# Editing a nanobody against PqqD

The target is PqqD, the pyrroloquinoline quinone biosynthesis peptide chaperone from Alphaproteobacteria.

Target sequence: MTDSAVPRFATGMKFRFDTVRERWVVLGPERLFLPDETAVEVLKLVDGQRSLDDIADALAARFDAPRETIAVDVAAMLRDLAEKGAIRL

Starting nanobody, numbered sequentially along the chain: QVQLQESGGGLVQPGGSLRLSCIASGRTDVLFEMGWFRQVPGKERTFVSGIKWADGSTYYVNSVKGRFTISRDRAKNTVYLQMNSLKPEDTAVYYCAAKLILKGELYWGQGTQVTVSS

Predicted structure:
């Protein structure tokens, strides 16, 4: 899958390590997202500069998994987060 | 999306050993982690051991450290649990579990009974 979209966190959303919960969170003014372990690895690559294709390449290498399969799942995850207002695509 | 089949359970005396196996099929190209949970009747399933699929990092609940060893064969999509120095408190149904990359839920096998009794 080729996808040149460049994701970024929506205005007011912060991706940070929460020392009380001992996990990464996406925190907004009135919402909290608790991504799972592999979703955290995607979100660490969301910087407003890497495209979906760039993110998929990096994760496929890291997880030693097929690039096309990873790309489909990354795109689906980020679209879901965009629908929920955490990410802009 | 992934199917799991356990084997290797049975009856063994205290101090004995068993080796459990679990074969994964289906979407095995995106395995993130496989492992074992166990369940005693009337209680919830509890974590026993896990292994990260790509780098082979292993994890154990404290009560089994030094006695149980998890390993995997990526070519066969199989995870193993070598259980040594078995104790009556290890008696449980052992379930194979898998996580896929970017899927939040665990996938489960049917379970295999391990009974440690004289």
């Amino acid at each position: 899958m080729t996808d040149s979209a460049v994701p970024r966190f929506a205005t007011g959303m912060k991706f940070r390590f929460d020392t009380v919960r001992e996990r990464w969170v996406v925190l907004g003014p009135e919402r909290l997202f608790l991504p799972d372990e592999t979703a955290v690895e995607v979100l660490k690559l969301v910087d407003g500069q890497r495209s979906l294709d760039d993110i998929a390449d990096a994760l496929a290498a890291r997880f030693d998994a097929p690039r096309e399969t990873i790309a489909v799942d990354v795109a689906a995850m980020l679209r879901d987060l965009a629908e929920k207002g955490a990410i802009r695509l | 999306q992934v199917q799991l089949q356990e084997s290797g359970g049975g009856l063994v005396q205290p101090g004995g050993s068993l080796r459990l196996s679990c074969i994964a099929s289906g979407r095995t190209d995106v395995l993130f982690e496989m492992g074992w949970f166990r369940q005693v009747p009337g209680k919830e399933r509890t974590f026993v051991s896990g292994i990260k699929w790509a780098d082979g990092s292993t994890y154990y609940v404290n009560s089994v450290k030094g006695r149980f060893t998890i390993s995997r064969d990526r070519a066969k999509n199989t995870v193993y649990l070598q259980m040594n120095s078995l104790k009556p408190e290890d008696t449980a149904v052992y379930y194979c579990a898998a996580k896929l990359i970017l899927k939040g839920e665990l996938y489960w096998g049917q379970g295999t009974q391990v009974t440690v009794s004289s």

Every structure and outcome here is a computed prediction, with no measured affinity behind it.

## The CDR loops and the target's helices

The first mutant, Asp29→Lys/Ala54→Leu/Leu102→Phe, shows poorer predicted binding than its parent, the starting design. In the parent, Asp29 of CDR1 rests on the target's Pro66, and Ala54 of CDR2 on its Phe63. Leu102 of CDR3 lies against the target's Thr38, Val42, Asp73 and Val74, with a backbone hydrogen bond to Thr38. The mutant cannot be placed reliably on the target. All the new side chains are larger, so crowding is plausible, but no single edit can be blamed.

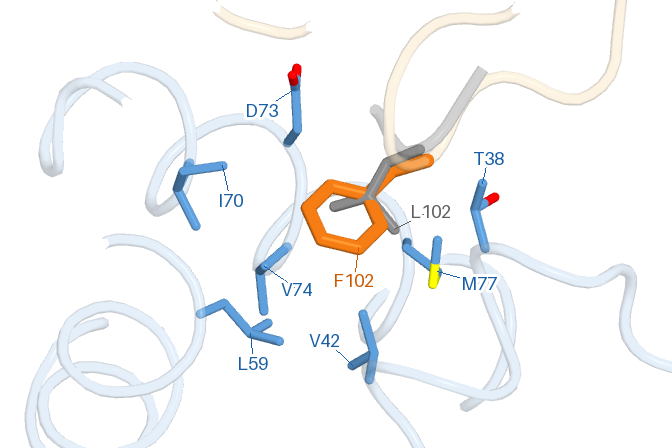
Leu102→Phe near the target's Thr38, Val42, Asp73 and Val74, with the old side chain gray, the new one orange and target residues blue. Only one of the repeated predictions is pictured each time, with dashes for its possible hydrogen bonds; only those that persist from model to model count as bonds in the text.

Against the parent, Gly104→Ser likely wins on predicted binding. This CDR3 position only grazes the target's Asp36, before and after. The difference appears nearby, where the binder's Lys99 gains a salt bridge to Asp36 and a hydrogen bond to the target's Thr38. Serine is less flexible than glycine and may steady the loop so that the lysine can reach. This mutant becomes the parent.

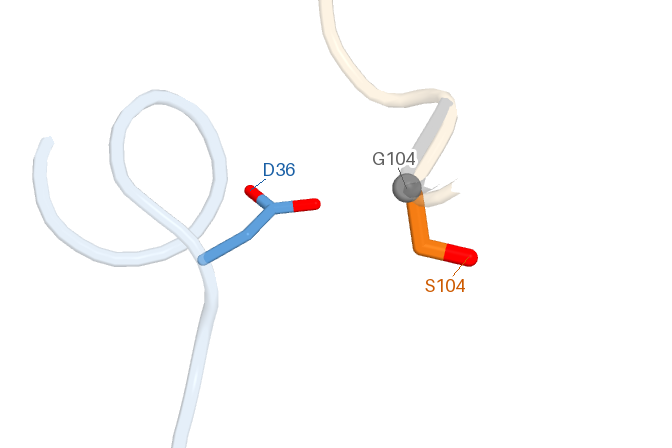
Gly104→Ser beside the target's Asp36.

Next comes Phe32→Tyr/Lys103→Arg, which in the model appears to leave binding about the same. In CDR1, Tyr32 keeps phenylalanine's contacts with the target's Glu37, Thr38 and Phe63 and adds a hydrogen bond to Glu37. In CDR3, Arg103 preserves lysine's salt bridge to the target's Asp73. However, the binder's Arg27 loses its own bridge to Asp73, and Lys99 its hydrogen bond to Thr38. Gains and losses may cancel, and the parent stays.

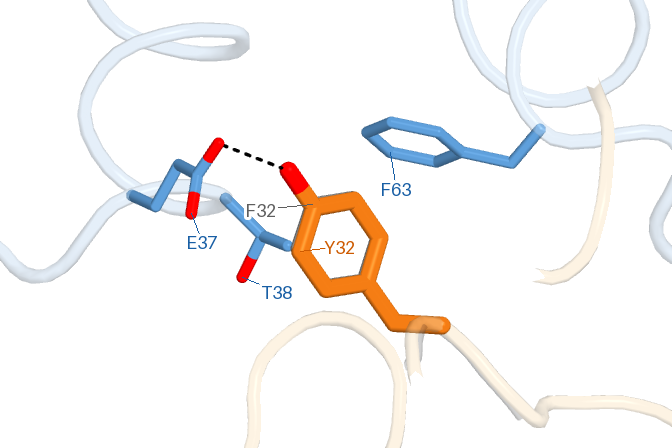
Phe32→Tyr with the target's Glu37, Thr38 and Phe63.

## The binder's Lys99 and the target's Asp36

Think of Phe32→Ile/Lys99→Asp/Ile101→Leu as a major downgrade to predicted binding. No convincing complex emerges. In the parent, Phe32 and CDR3's Ile101 both lean on the target's Phe63, and Ile101 also meets its Ile70. The edits reshape that hydrophobic cluster while putting a negative charge where Lys99 pairs with the target's Asp36. Repulsion is a natural suspect, though the packing changes could matter too.

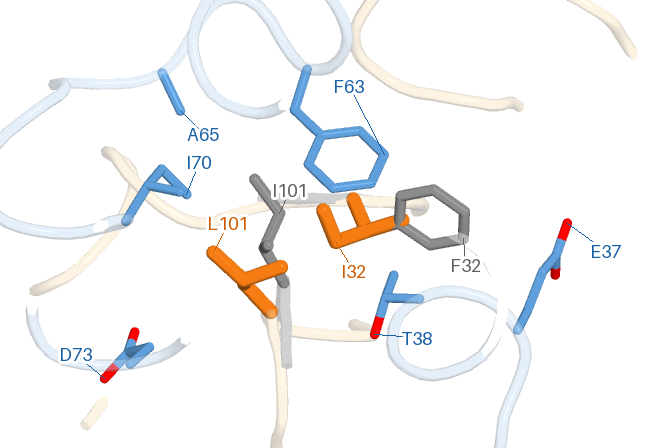
Ile101→Leu and Phe32→Ile laid onto the parent's pose, near the target's Glu37, Thr38, Phe63 and Ile70.

Now Lys52→Tyr/Lys99→Gly versus the parent: the mutant is predicted to bind far more weakly. Lys52 in CDR2 normally forms a salt bridge with the target's Glu37, next to the one between Lys99 and the target's Asp36. Neither tyrosine nor glycine supplies a positive charge, which may be why the model finds no dependable fit to this acidic patch.

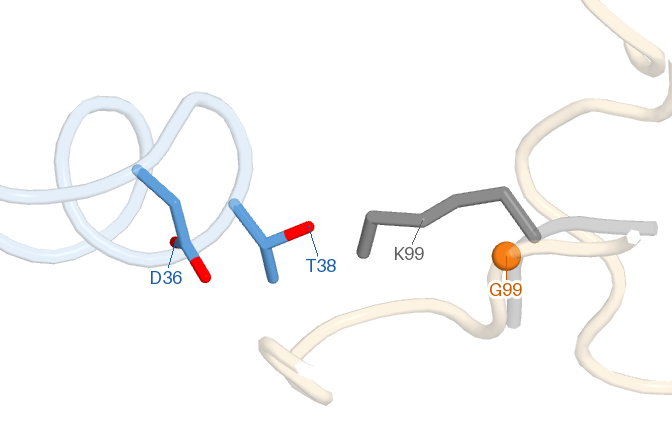
Lys99→Gly beside the target's Asp36 and Thr38.

After Lys99→Arg/Leu102→Ile, the modelled interface is plausibly much less stable, and the nanobody's placement becomes uncertain. Both edits look conservative. Yet arginine presents its charge on a broader group than the lysine that reaches the target's Asp36 and Thr38. Isoleucine branches closer to the backbone than leucine, which could disturb the fit against the target's Thr38 and Val42. Either change might be responsible.

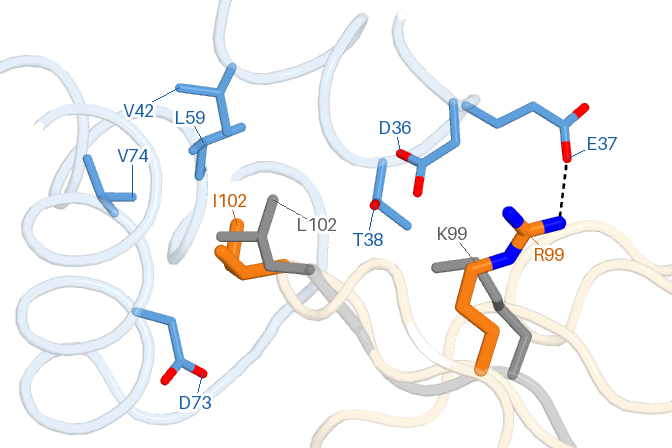
Leu102→Ile and Lys99→Arg among the target's Asp36, Thr38, Val42, Asp73 and Val74.

The Lys99→Ala/Ser104→Ala mutant shows far poorer predicted binding, with no trustworthy docked structure. Ala99 cannot make lysine's polar contacts with the target's Asp36 and Thr38, and Ala104 lacks the serine hydroxyl near Asp36. Each of these Lys99 replacements fares badly, which suggests the lysine matters, though each comes with other edits. None is kept.

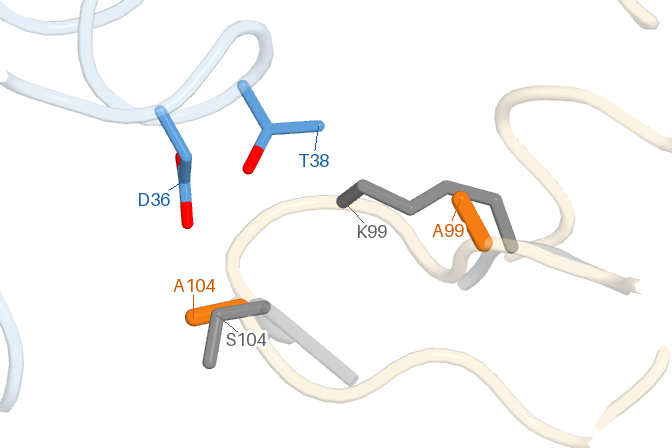
Lys99→Ala and Ser104→Ala near the target's Asp36 and Thr38.

## Around the target's Glu37 and Thr38

Against the parent, Phe32→Tyr/Glu33→Arg/Leu102→Ala likely wins on modelled binding. In CDR1, Glu33 sits close to the like charge of the target's Glu37, whereas Arg33 forms a salt bridge with it. Tyr32 extends the ring's contacts to the target's Glu41. The small Ala102 gives up the target's Thr38 and Val42 but still touches its Asp73 and Val74.

Neighbouring binder residues adjust. Lys103 takes over the backbone hydrogen bond to Thr38 and now rests against Asp73 without a salt bridge, while Lys99 trades its hydrogen bond to Thr38 for packing. Relief of charge repulsion and a better-seated CDR3 could both contribute. All three edits pass into the new parent.

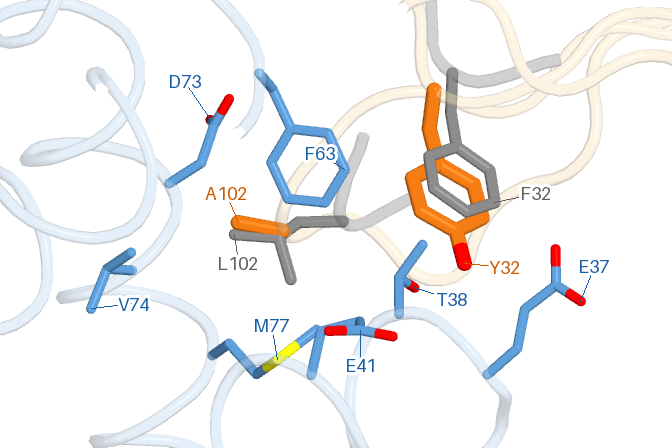
Leu102→Ala and Phe32→Tyr with the target's Glu37, Thr38, Glu41, Phe63, Asp73 and Val74.

The mutant Asp29→Asn/Ser104→Val appears to impair binding in the model. Asn29 sits on the target's Pro66 much as aspartate does. The visible change is at the binder's position 104: in the current parent, serine hydrogen-bonds to the target's Asp36, and valine can only press against it. A nonpolar group beside a carboxylate is a plausible cost, although the lost charge at position 29 may also count. The parent stays.

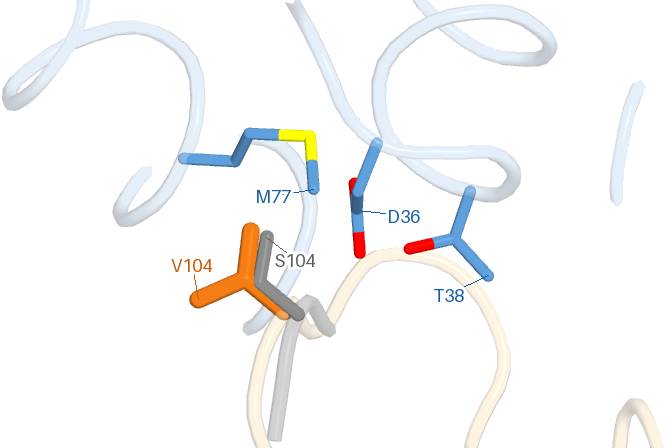
Ser104→Val near the target's Asp36 and Thr38.

## The binder's Arg27 and the target's Asp73

Think of Arg27→Lys/Leu100→Ile/Ala102→Gly as a steep downgrade to expected binding. In the parent, CDR1's Arg27 forms a salt bridge with the target's Asp73, CDR3's Leu100 just brushes its Thr38, and Ala102 sits on its Asp73 and Val74. The mutant has no well-defined binding position. Glycine removes the remaining methyl group and may loosen the loop, while lysine shortens the reach to Asp73, but these effects cannot be separated.

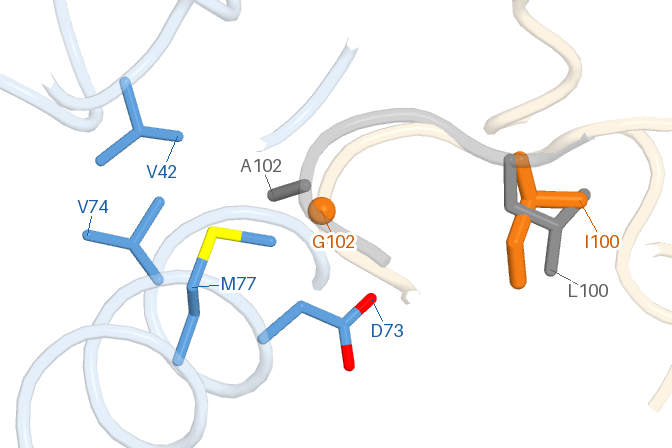
Ala102→Gly and Leu100→Ile laid onto the parent's pose, near the target's Val42, Asp73, Val74 and Met77.

So, Arg27→Asn alone versus the parent: the mutant is predicted to bind much more weakly, and the model cannot settle on a complex. Asparagine is short and neutral, so it cannot reproduce the salt bridge to the target's Asp73. With no other edit present, this points to Arg27 as an anchor.

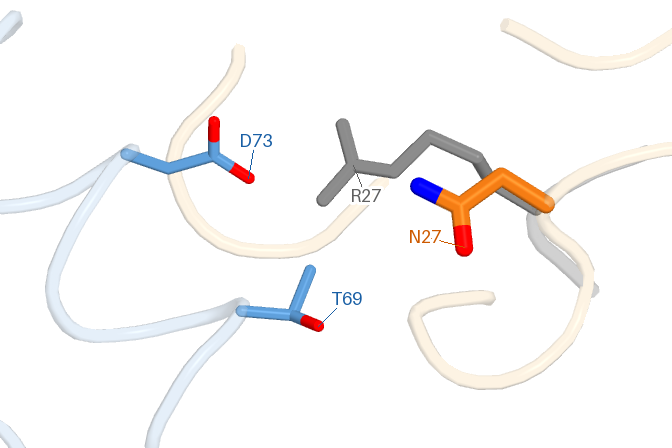
Arg27→Asn laid onto the parent's pose, near the target's Thr69 and Asp73.

With Arg27→Thr, the predicted interface is plausibly less stable than the parent's. Threonine makes no lasting contact with the target, but the binder's Lys103 regains its salt bridge to the target's Asp73. That may cushion the loss, though the contacts don't reveal why asparagine gets no similar rescue. The parent keeps Arg27.

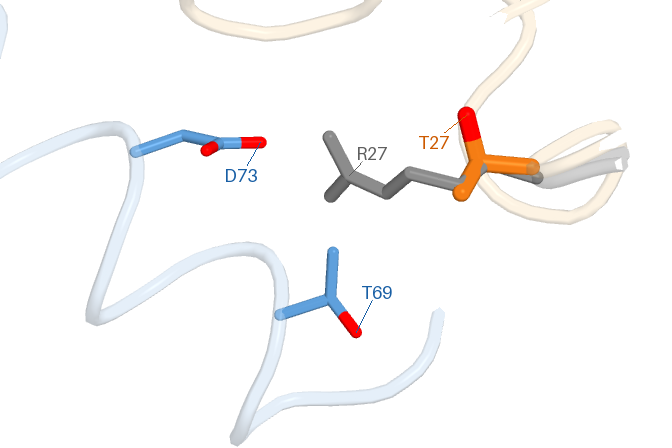
Arg27→Thr near the target's Thr69 and Asp73.

## CDR1 positions 32 and 33

The Arg33→Tyr mutant shows essentially unchanged predicted binding. Arginine's salt bridge to the target's Glu37 disappears, and tyrosine forms no steady contact in its place. The bridge therefore seems dispensable, perhaps because the binder's Lys52 also serves Glu37. Avoiding the original negative charge may matter more here than supplying a positive one. The parent is unchanged.

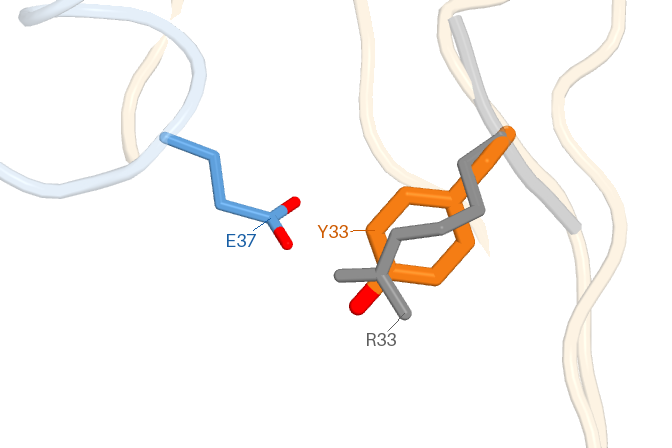
Arg33→Tyr beside the target's Glu37.

Against the parent, Tyr32→Phe/Arg33→Lys likely wins on computed binding. Phe32 touches the same target residues as tyrosine (Glu37, Thr38, Glu41 and Phe63), and Lys33 keeps the salt bridge to Glu37. The contacts don't explain the gain or say which edit provides it, though the tyrosine hydroxyl is evidently not required. This mutant becomes the parent.

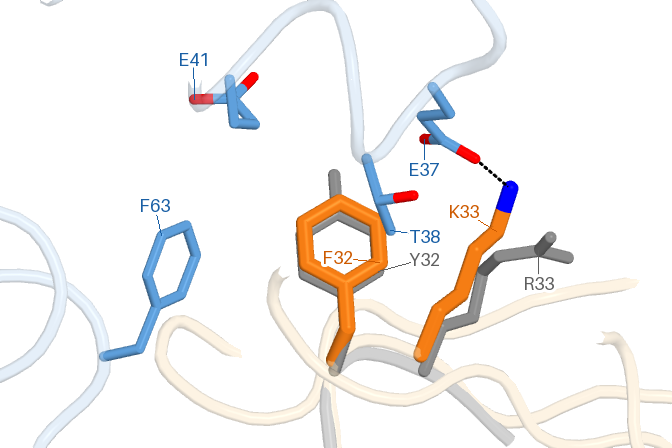
Tyr32→Phe and Arg33→Lys with the target's Glu37, Thr38, Glu41 and Phe63.

## CDR3 positions 102 and 103

Modelled next is Arg27→Lys/Ala102→Ile, and it appears to impair binding severely. Locally, things look fine. Lys27 keeps the salt bridge to the target's Asp73 and touches its Thr69, and Ile102 adds the target's Met77 to alanine's contacts. The binder's Lys99 and Ile101 also gain hydrogen bonds to the target's Thr38.

Farther away, though, the binder's Val30, Phe32 and Ala54 lose contact with the target's Pro66, Glu41 and Phe63, respectively. The bulkier isoleucine may lever CDR1 and CDR2 away, although Lys27 could share the blame. The mutant is dropped.

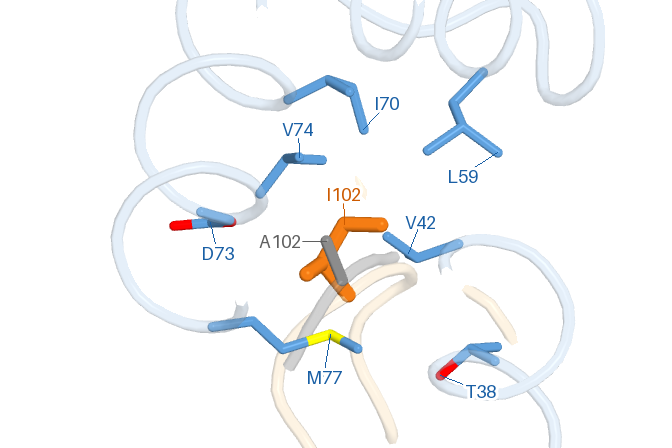
Ala102→Ile among the target's Thr38, Val42, Asp73, Val74 and Met77.

Think of Asp29→Met/Lys103→Thr as a large downgrade to predicted binding. In the parent, Asp29 lies on the target's Pro66, while Lys103 rests along its Asp73 and makes a backbone hydrogen bond to its Thr38. The mutant yields no reliable arrangement. Short, branched threonine may alter the loop's shape and removes a positive charge from an acidic neighbourhood, but methionine's share is unknown. The parent stays.

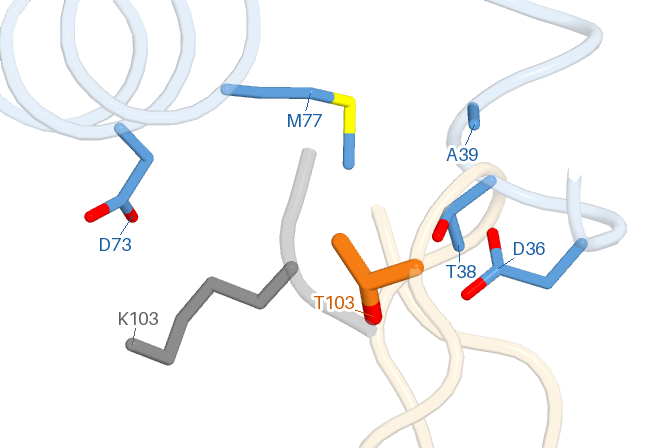
Lys103→Thr laid onto the parent's pose, near the target's Asp36, Thr38 and Asp73.

Finally, Ala102→Leu versus the parent: the mutant is expected to bind more weakly. Leucine recovers its original contacts with the target's Thr38 and Val42, including the backbone hydrogen bond, and the binder's Lys99 goes from packing on Thr38 to hydrogen-bonding with it. But the binder's Val30 lets go of the target's Pro66, and Phe32 of its Glu41, just as with isoleucine. This single edit supports the idea that a larger side chain here buys local contact at the expense of CDR1's fit. Alanine stays.

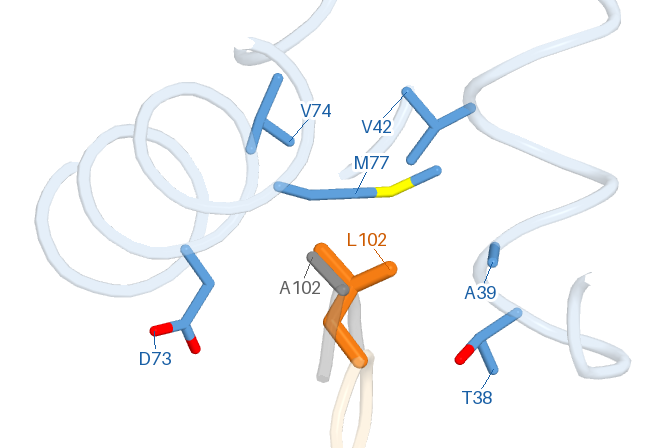
Ala102→Leu among the target's Thr38, Val42, Asp73, Val74 and Met77.

## The whole interface

The best design overall is the Tyr32→Phe/Arg33→Lys mutant, which differs from the start by Glu33→Lys/Leu102→Ala/Gly104→Ser. It is predicted to bind far better than the starting nanobody, though confidence in its modelled interface is only moderate.

Final sequence: QVQLQESGGGLVQPGGSLRLSCIASGRTDVLFKMGWFRQVPGKERTFVSGIKWADGSTYYVNSVKGRFTISRDRAKNTVYLQMNSLKPEDTAVYYCAAKLIAKSELYWGQGTQVTVSS

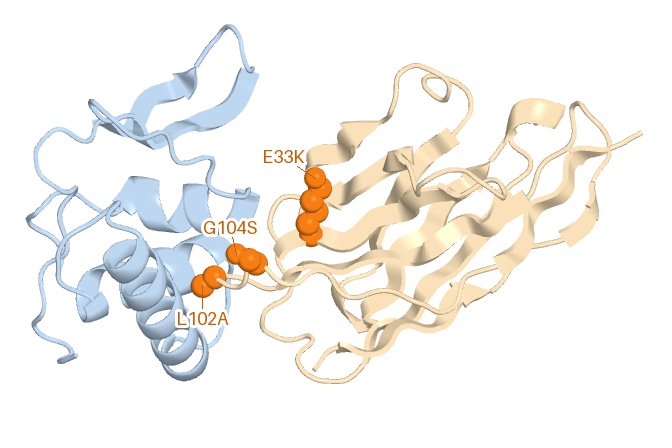
The final complex, with the target pale blue, the binder pale orange and side chains that differ from the start as orange spheres.

The predictions favor a binder that meets PqqD's acidic residues with positive charge. Arg27, facing the target's Asp73, has the clearest support. Lys99 pairs with the target's Asp36, and Lys52 and Lys33 with its Glu37. Position 33 also tolerates neutral tyrosine, but an acid there seems best avoided. The framework's Arg74 pairs with the target's Asp64, though it is never varied.

For packing, the models favor keeping an aromatic ring at binder position 32, with Ala54 and Ile101 around the target's Phe63, and Asp29 and Val30 against its Pro66. In CDR3 they prefer a small alanine at 102, a long lysine at 103 and a small, polar serine at 104 beside the target's Asp36. They disfavor short, neutral residues at 27, probably any replacement of Lys99, and bulk at 102, where added contacts appear to compromise the fit elsewhere.